# A nanobody against a SEL1-like repeat protein

The surface this nanobody covers is mostly helical, with a few loop residues, and it mixes nonpolar side chains with polar and charged ones. It belongs to a SEL1-like repeat protein from Bradyrhizobium, and the sequence may be just one domain. All structures and effects on binding described here come from computer prediction, not from experiments.

Target sequence: MPAIRLFRPLAETGNAKAQHLVGVMYRKGQGVARNSARAFMWLSLAARRGDARAKAELQQVSQAMSPQEISQAGEMVQTCEASNYRACEY

Starting nanobody: QVQLVESGGGLVQAGGSLRLSCAASGFTLSLAVSYWYRQAPGKEREWVAAIRGKGDGIEYADSVKGRFTISRDNAKNTVYLQMNSLKPEDTAVYYCYVIYDGIYWGQGTQVTVSA

Here is the predicted structure of the unmutated complex.
Amino acid sequence: MPAIRLFRPLAETGNAKAQHLVGVMYRKGQGVARNSARAFMWLSLAARRGDARAKAELQQVSQAMSPQEISQAGEMVQTCEASNYRACEY
Amino acid sequence: QVQLVESGGGLVQAGGSLRLSCAASGFTLSLAVSYWYRQAPGKEREWVAAIRGKGDGIEYADSVKGRFTISRDNAKNTVYLQMNSLKPEDTAVYYCYVIYDGIYWGQGTQVTVSA
């Protein structure tokens, strides 16, 4: 079973450590295709909830993203949080 | 706690100028990346300008190059958007986006440019 399937349910409950791990998986392409916008989304959620490693990694990811990718990721974060994690992009 | 307050919008005639401000609290803007975005009625939000870290990463959308200038005053912890030669198509709600330990934005400030 891919590790992301284990952490996704926890990330959807707002668990900051799980959100950080899912974000790292998208950043590095671990068990999923590499996706900077999704990495940014999950790392942002974890960082906002106080995960220090997610904050550092978010800064790194954002420096490599275009302004258009940042805008897209910001809308994904807003949609995910407003839906109480029911409408998050995977 | 991070807060962003946009201001400086209003009604202006075509060819006029406005300066938008985005005052930040809860973090230091020189450690963050700041953006201006805008959203016209019935349209998707679009990127306008960006300023990074030390200020050496300034970028503009093609539609505003030469007319708009993004800047930052570190002493006031505020990002500005100087808008000159305004056109009716610049009418929109303008948002300040900031990336520091997450992505943050304010309520926006309305800019209306009359013909």

Residues are numbered sequentially along each chain, not by an antibody scheme. Every mutation is in the binder, and each variant is built from and compared with the incumbent, the best design so far.

## The CDR3 loop

What happens when I99→V and I103→T are made together in CDR3? The pair is predicted to weaken binding. Both mutations trim nonpolar bulk, but neither the starting design nor the variant is placed reliably on the target, so contacts offer no explanation.

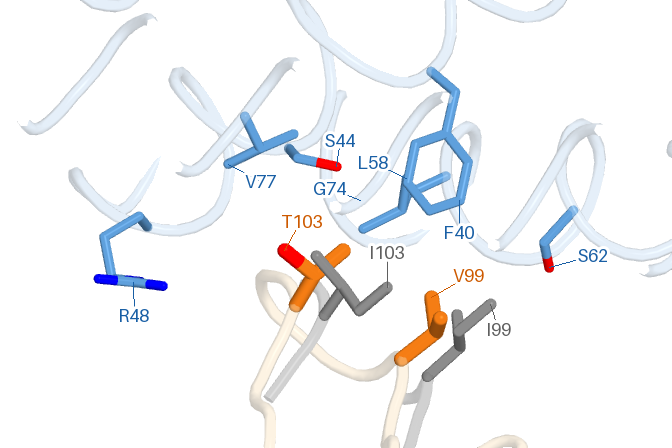
I99→V and I103→T near target F40, L58, G74 and V77, with old side chains in gray, new ones in orange and target residues in blue. The close-ups each come from a single predicted structure, whose polar contacts are dashed; the description keeps to bonds found in a majority of the models.

How does the charge reversal D101→R fare? Predicted affinity falls. The binder's position is uncertain both before and after, so the loss cannot be traced to a particular target residue.

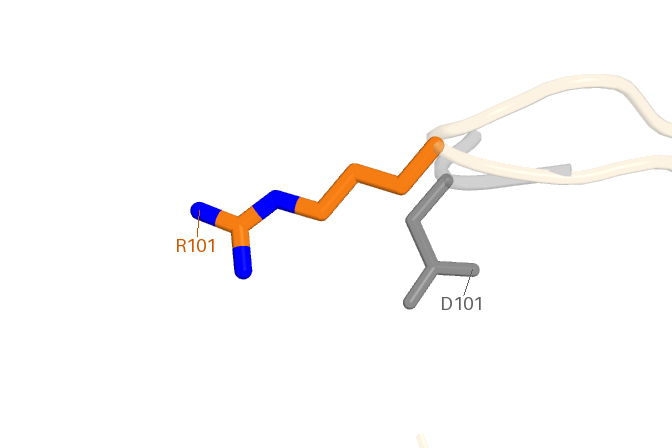
D101→R, with the old binder laid onto the new pose and no target residue close enough to be drawn.

What does Y104→W do at the end of CDR3? It is predicted to be beneficial, and the variant becomes the incumbent. The binder now has a well-defined placement, with W104 against the target's R48. The broad indole ring plausibly gives arginine a better surface to lie on than tyrosine does.

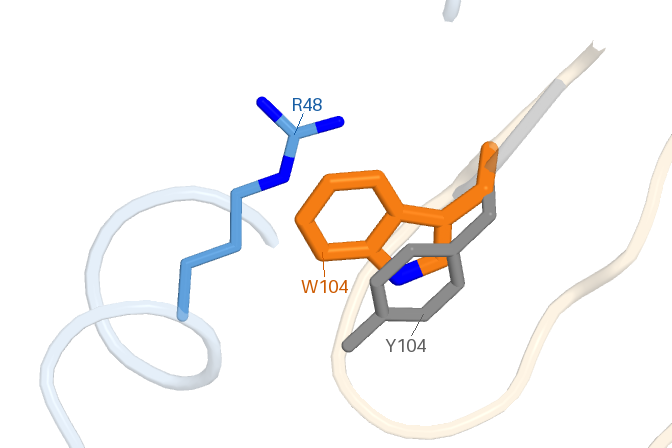
Y104→W beside target R48.

What follows from D101→L? It is predicted to be strongly deleterious. D101 only grazes the target's S44, A47, R48 and L58, yet with leucine the docking becomes uncertain. A branched hydrocarbon may suit this partly polar spot poorly, though such light contacts hardly explain so large a loss.

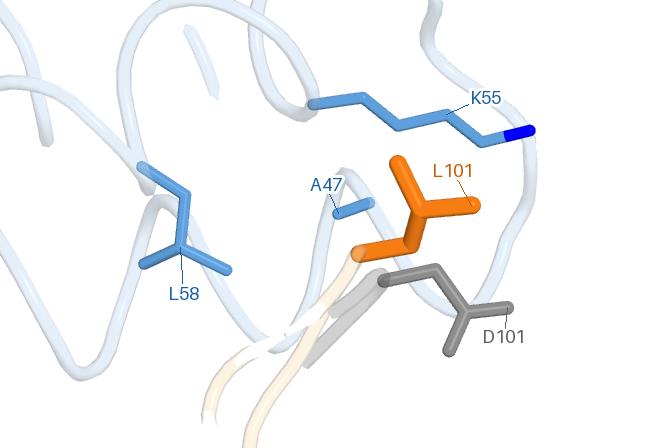
D101→L near target A47, K55 and L58.

How does Y100→T compare with the incumbent? Predicted affinity falls sharply. Y100 rests against the target's K55 and hydrogen-bonds to it, while the variant has no dependable binding mode. Threonine keeps a hydroxyl but probably lacks the reach and flat surface to engage the lysine.

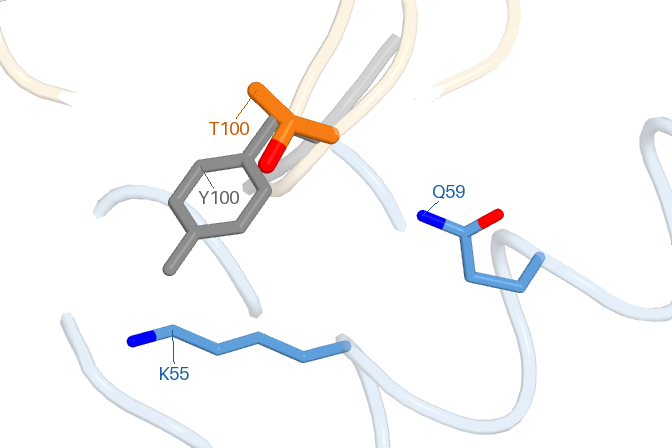
Y100→T near target K55 and Q59.

What comes of combining Y97→N, G102→Y and W104→E? The combination is predicted to impair binding severely, and the placement becomes unclear. In the incumbent, Y97 touches the target's S71, G102 skims S44, A47, R48 and L58, and W104 lies on R48. Lost aromatic surface or crowding at the glycine could be responsible, and these cannot be separated.

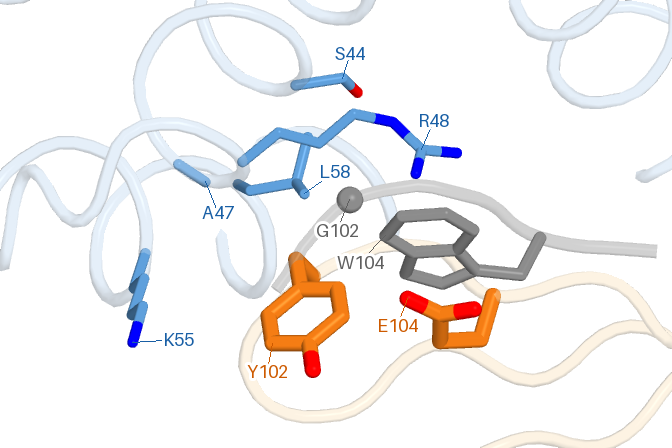
G102→Y and W104→E near target S44, A47, R48, K55 and L58.

## Where CDR1 and CDR3 meet the target

What is the effect of L31→I and Y35→T in CDR1, together with Y100→Q? They are predicted to be very harmful. Before the change, L31 brushes the target's Q59, Y35 leans on I70 and Y100 engages K55. Afterward no arrangement is trustworthy. Removing both rings is a likely cause, but no single mutation can be blamed.

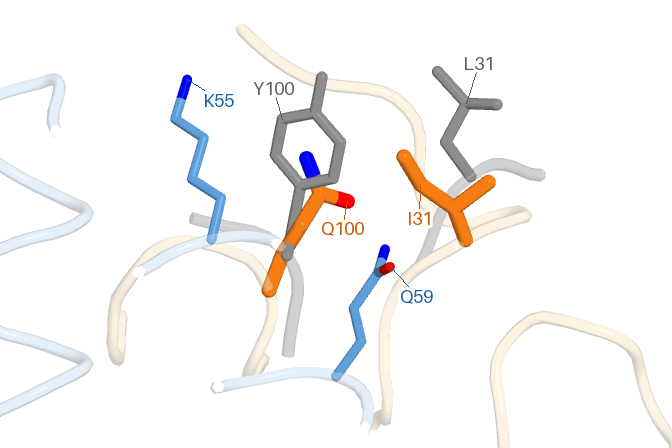
Y100→Q and L31→I near target K55 and Q59.

What does the isomer swap I103→L do? It is predicted to weaken binding. I103 nestles against the target's F40, I70 and G74, and its backbone hydrogen-bonds to R48, whereas the leucine variant does not dock convincingly. The two side chains are the same size, so branching and shape appear to matter here.

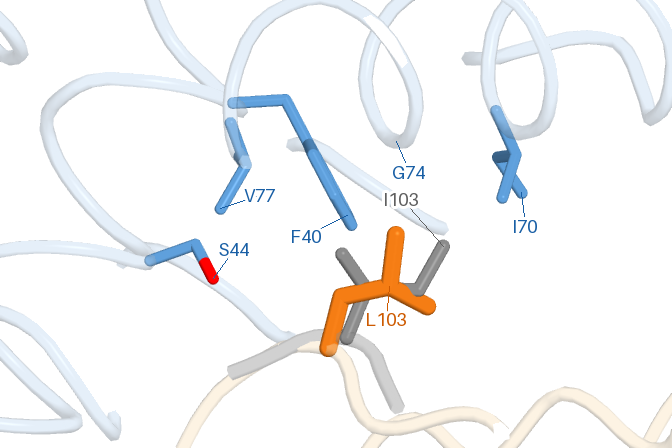
I103→L among target F40, S44, I70, G74 and V77.

How do L31→T and D101→N fare together? Predicted affinity rises, and both mutations pass into the new incumbent. T31 gives up leucine's faint touch on the target's Q59. N101 goes beyond aspartate's glancing contacts, meeting the target's K55 and forming a backbone-to-backbone hydrogen bond with R48. The backbone of binder Y100 also gains a bond to the target's Q59. The loop seems better seated, but either mutation could be the cause.

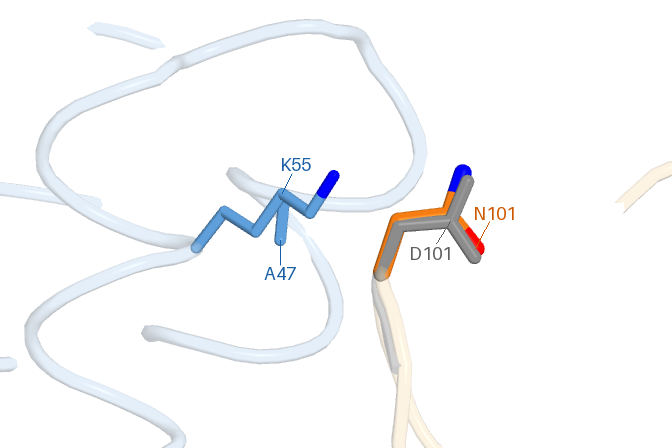
D101→N near target A47 and K55.

What happens with Y100→G? It is predicted to be highly deleterious. Y100 has both ring contact and a hydrogen bond with the target's K55, plus its backbone bond to Q59, and the variant cannot be positioned with confidence. Glycine removes the side chain and may also loosen the loop.

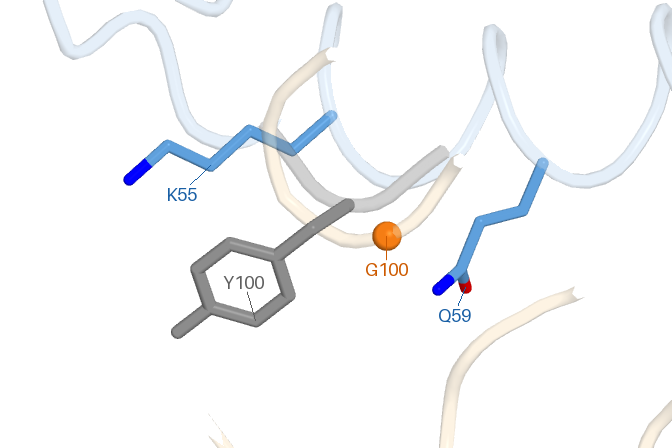
Y100→G near target K55 and Q59.

What results from Y35→F, I99→F and N101→R? Together they are predicted to weaken binding greatly, leaving the docking unresolved. In the incumbent, Y35 meets the target's I70, I99 fits against F40, L58 and I70, and N101 contacts R48 and K55. Phenylalanine may be too bulky at 99, or arginine may be repelled by those basic residues, but neither idea is tested alone here.

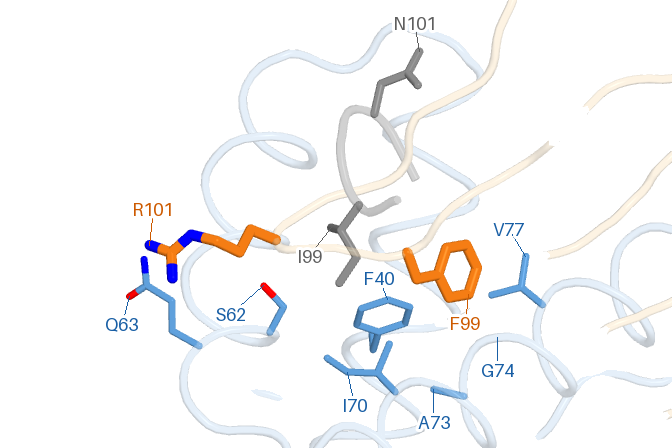
I99→F and N101→R, with target residues including F40, S62, I70 and V77.

What does V33→L do in CDR1? It is predicted to improve binding and is carried forward. Valine scarcely reaches the target's Q59, while the longer leucine settles against S62 and Q63. Binder I99 also gains contact with the target's S62, although framework W105 loses its contact with G74. The extra reach probably fills a gap.

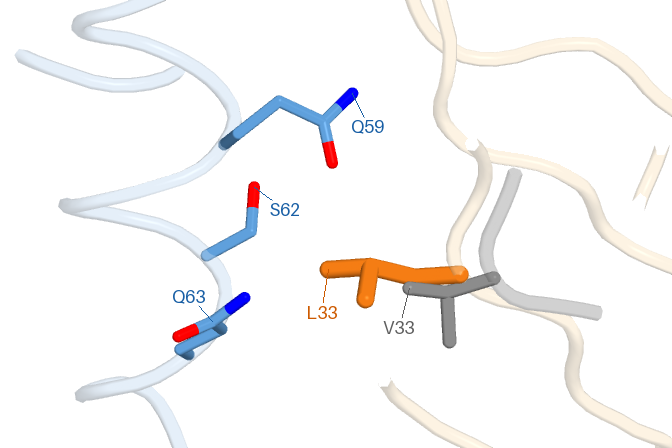
V33→L near target Q59, S62 and Q63.

## Position 101 and its surroundings

What happens when N101→D restores the original residue? The mutation is predicted to be neutral, and the incumbent stays. In the current design N101 only grazes the target's S44, A47, R48 and K55, while D101 makes a backbone-to-backbone hydrogen bond with R48. The near tie hints that L31→T contributed to the earlier paired gain, though the background has since changed.

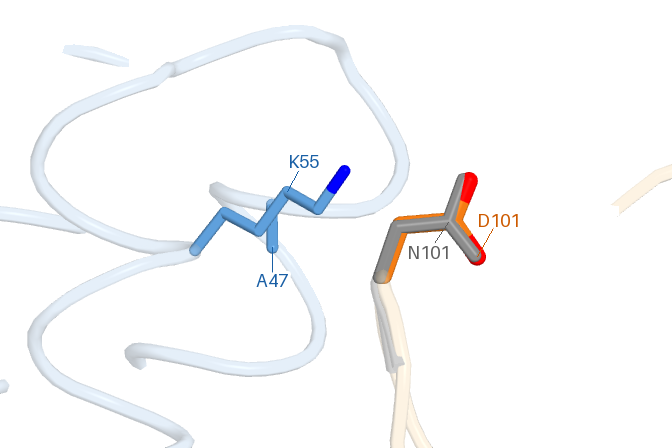
N101→D near target A47 and K55.

How does N101→Y fare alongside G57→R in CDR2? Predicted affinity drops steeply. Y101 replaces asparagine's light contacts by lying against the target's K55, A56 and Q59, with a backbone bond to Q59. R57 just reaches the target's Q63, where glycine had no steady contact. Binder Y35, W47 and I103 gain contacts, but Y100 loses its hold on the target's K55 and Y37 no longer presses on P67. The binder appears to shift to a less favorable fit.

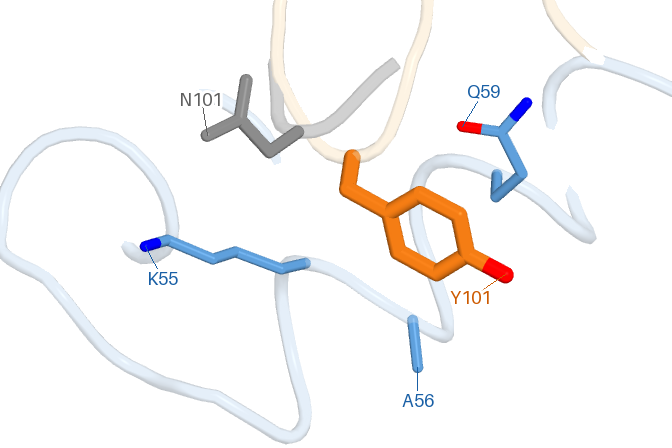
N101→Y near target K55, A56 and Q59, with the old binder laid onto the new pose.

What about N101→W alone? It is predicted to be harmful. Tryptophan covers the target's A47, G50, A52 and K55 more fully than asparagine, and binder W105 regains G74. However, binder Y100 loses its hydrogen bond to the target's K55, and L33 slips off Q63. The added surface apparently does not repay the disturbance.

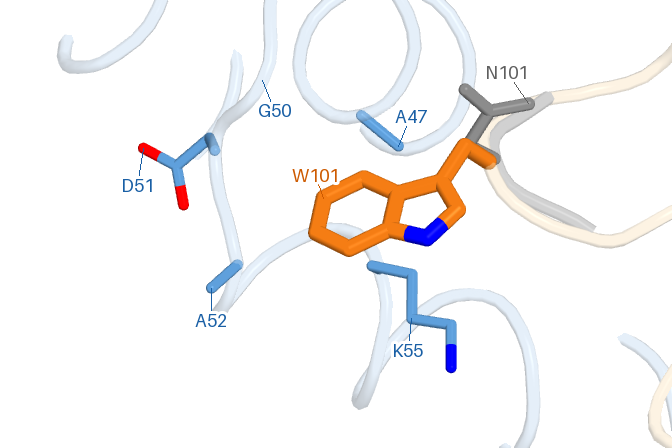
N101→W near target A47, G50, D51, A52 and K55.

What happens when S34→I in CDR1 joins G57→R and N101→Y? This set is predicted to strengthen binding, and all three mutations enter the incumbent. Y101 now lies on the target's A47, G50, A52 and K55, a site whose small residues can leave room for a ring. Binder Y35 gains the target's P67, and R52 hydrogen-bonds to the backbone of Q63. Meanwhile binder L33 eases away from S62 and Q63, and Y100 loses its hydrogen bond to K55.

Positions 34 and 57 make no steady target contact before or after. Yet S34→I is all that separates this variant from the earlier G57→R and N101→Y pair, so it makes the difference in this combination, perhaps by shaping the binder's loops from within.

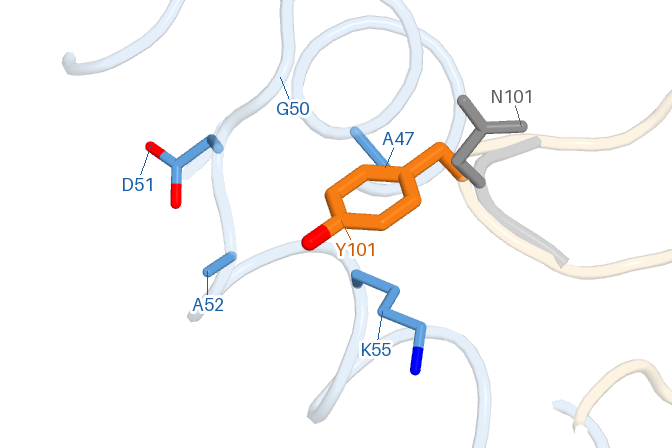
N101→Y near target A47, G50, D51, A52 and K55.

## The flanks of the interface

What do Y35→M and W104→R do together? They are predicted to impair binding markedly. M35 keeps tyrosine's contacts with the target's P67 and I70, but R104 barely meets R48, which tryptophan covers. Binder R52 also loses its bond to the target's Q63, and I99 loses I70. Setting one arginine beside another is a plausible cause, though methionine may share the blame.

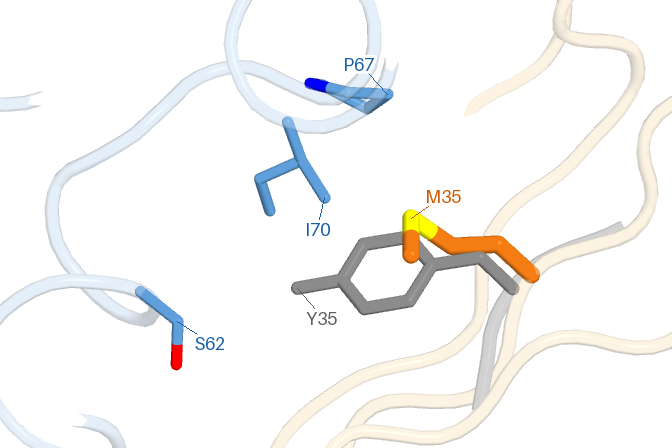
Y35→M near target S62, P67 and I70.

How do R52→A in CDR2 and G102→P in CDR3 fare? The pair is predicted to be strongly deleterious, and no reliable placement remains. Alanine cannot supply R52's hydrogen bond to the backbone of the target's Q63. Proline stiffens the loop where G102 passes close to the target's S44, A47, R48 and L58. Either change could account for the loss.

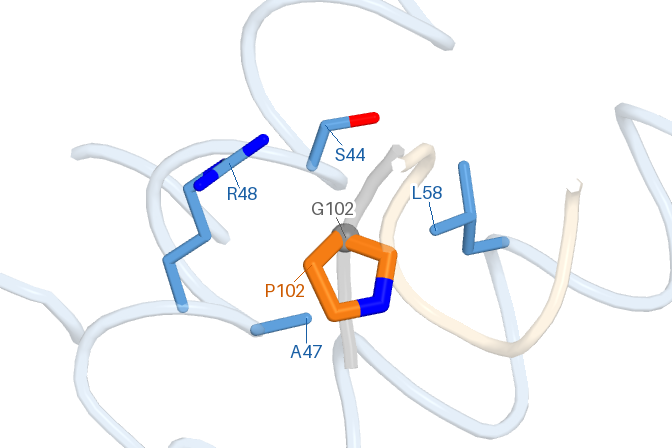
G102→P near target S44, A47, R48 and L58.

What is the effect of A32→G with L33→I in CDR1? Predicted affinity falls a long way. G32 brushes the target's Q59, where alanine has no steady contact, and I33 presses on Q59, whereas leucine lightly touches Q59, S62 and Q63. Elsewhere, binder Y35 loses the target's P67 and I103 loses V77. A reshaped CDR1 may pull the wider interface out of line.

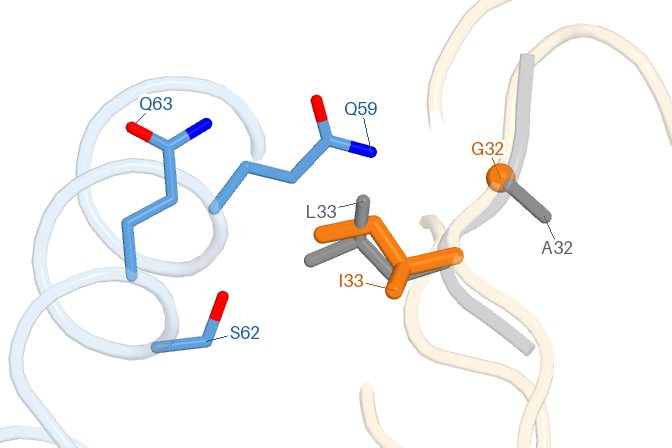
L33→I and A32→G near target Q59, S62 and Q63.

## What this target wants

The best design overall carries L31→T, V33→L, S34→I, G57→R, D101→Y and Y104→W. It is predicted to bind far better than the start, with a confidently modelled interface.

Final nanobody: QVQLVESGGGLVQAGGSLRLSCAASGFTLSTALIYWYRQAPGKEREWVAAIRGKGDRIEYADSVKGRFTISRDNAKNTVYLQMNSLKPEDTAVYYCYVIYYGIWWGQGTQVTVSA

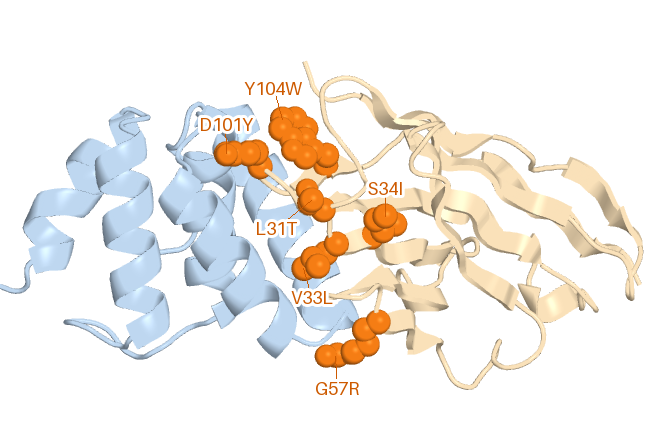
The whole final complex, with the target in pale blue, the binder in pale orange and the side chains that differ from the start as orange spheres.

The predictions favor a CDR3 with a nonpolar center and aromatic partners for the target's basic residues. Binder I99 fits against the target's F40, L58 and I70, and I103 against F40, G74 and V77, while their backbones hydrogen-bond to Q59 and to S44 and R48, respectively. Binder Y100 lies along the target's K55, and W104 along R48. Y101 covers the target's A47, G50, A52 and K55, but its predicted benefit appears only in the combination that includes I34.

Outside CDR3, the favored design has leucine at 33, sets Y35 against the target's P67 and I70, and bonds R52 to the backbone of Q63. Its framework also contributes, although those residues are never varied: Y37 and W47 meet the target's P67, R45 forms a salt bridge with E75, and W105 rests on G74 and Q78.

The predictions argue against shrinking Y100, swapping I103 for leucine, or putting leucine, arginine or tryptophan at 101 in the backgrounds tried. With less certainty, because the mutations come in groups, they also discourage replacing Y35, R52, I99 or G102, or placing a charged residue at 104.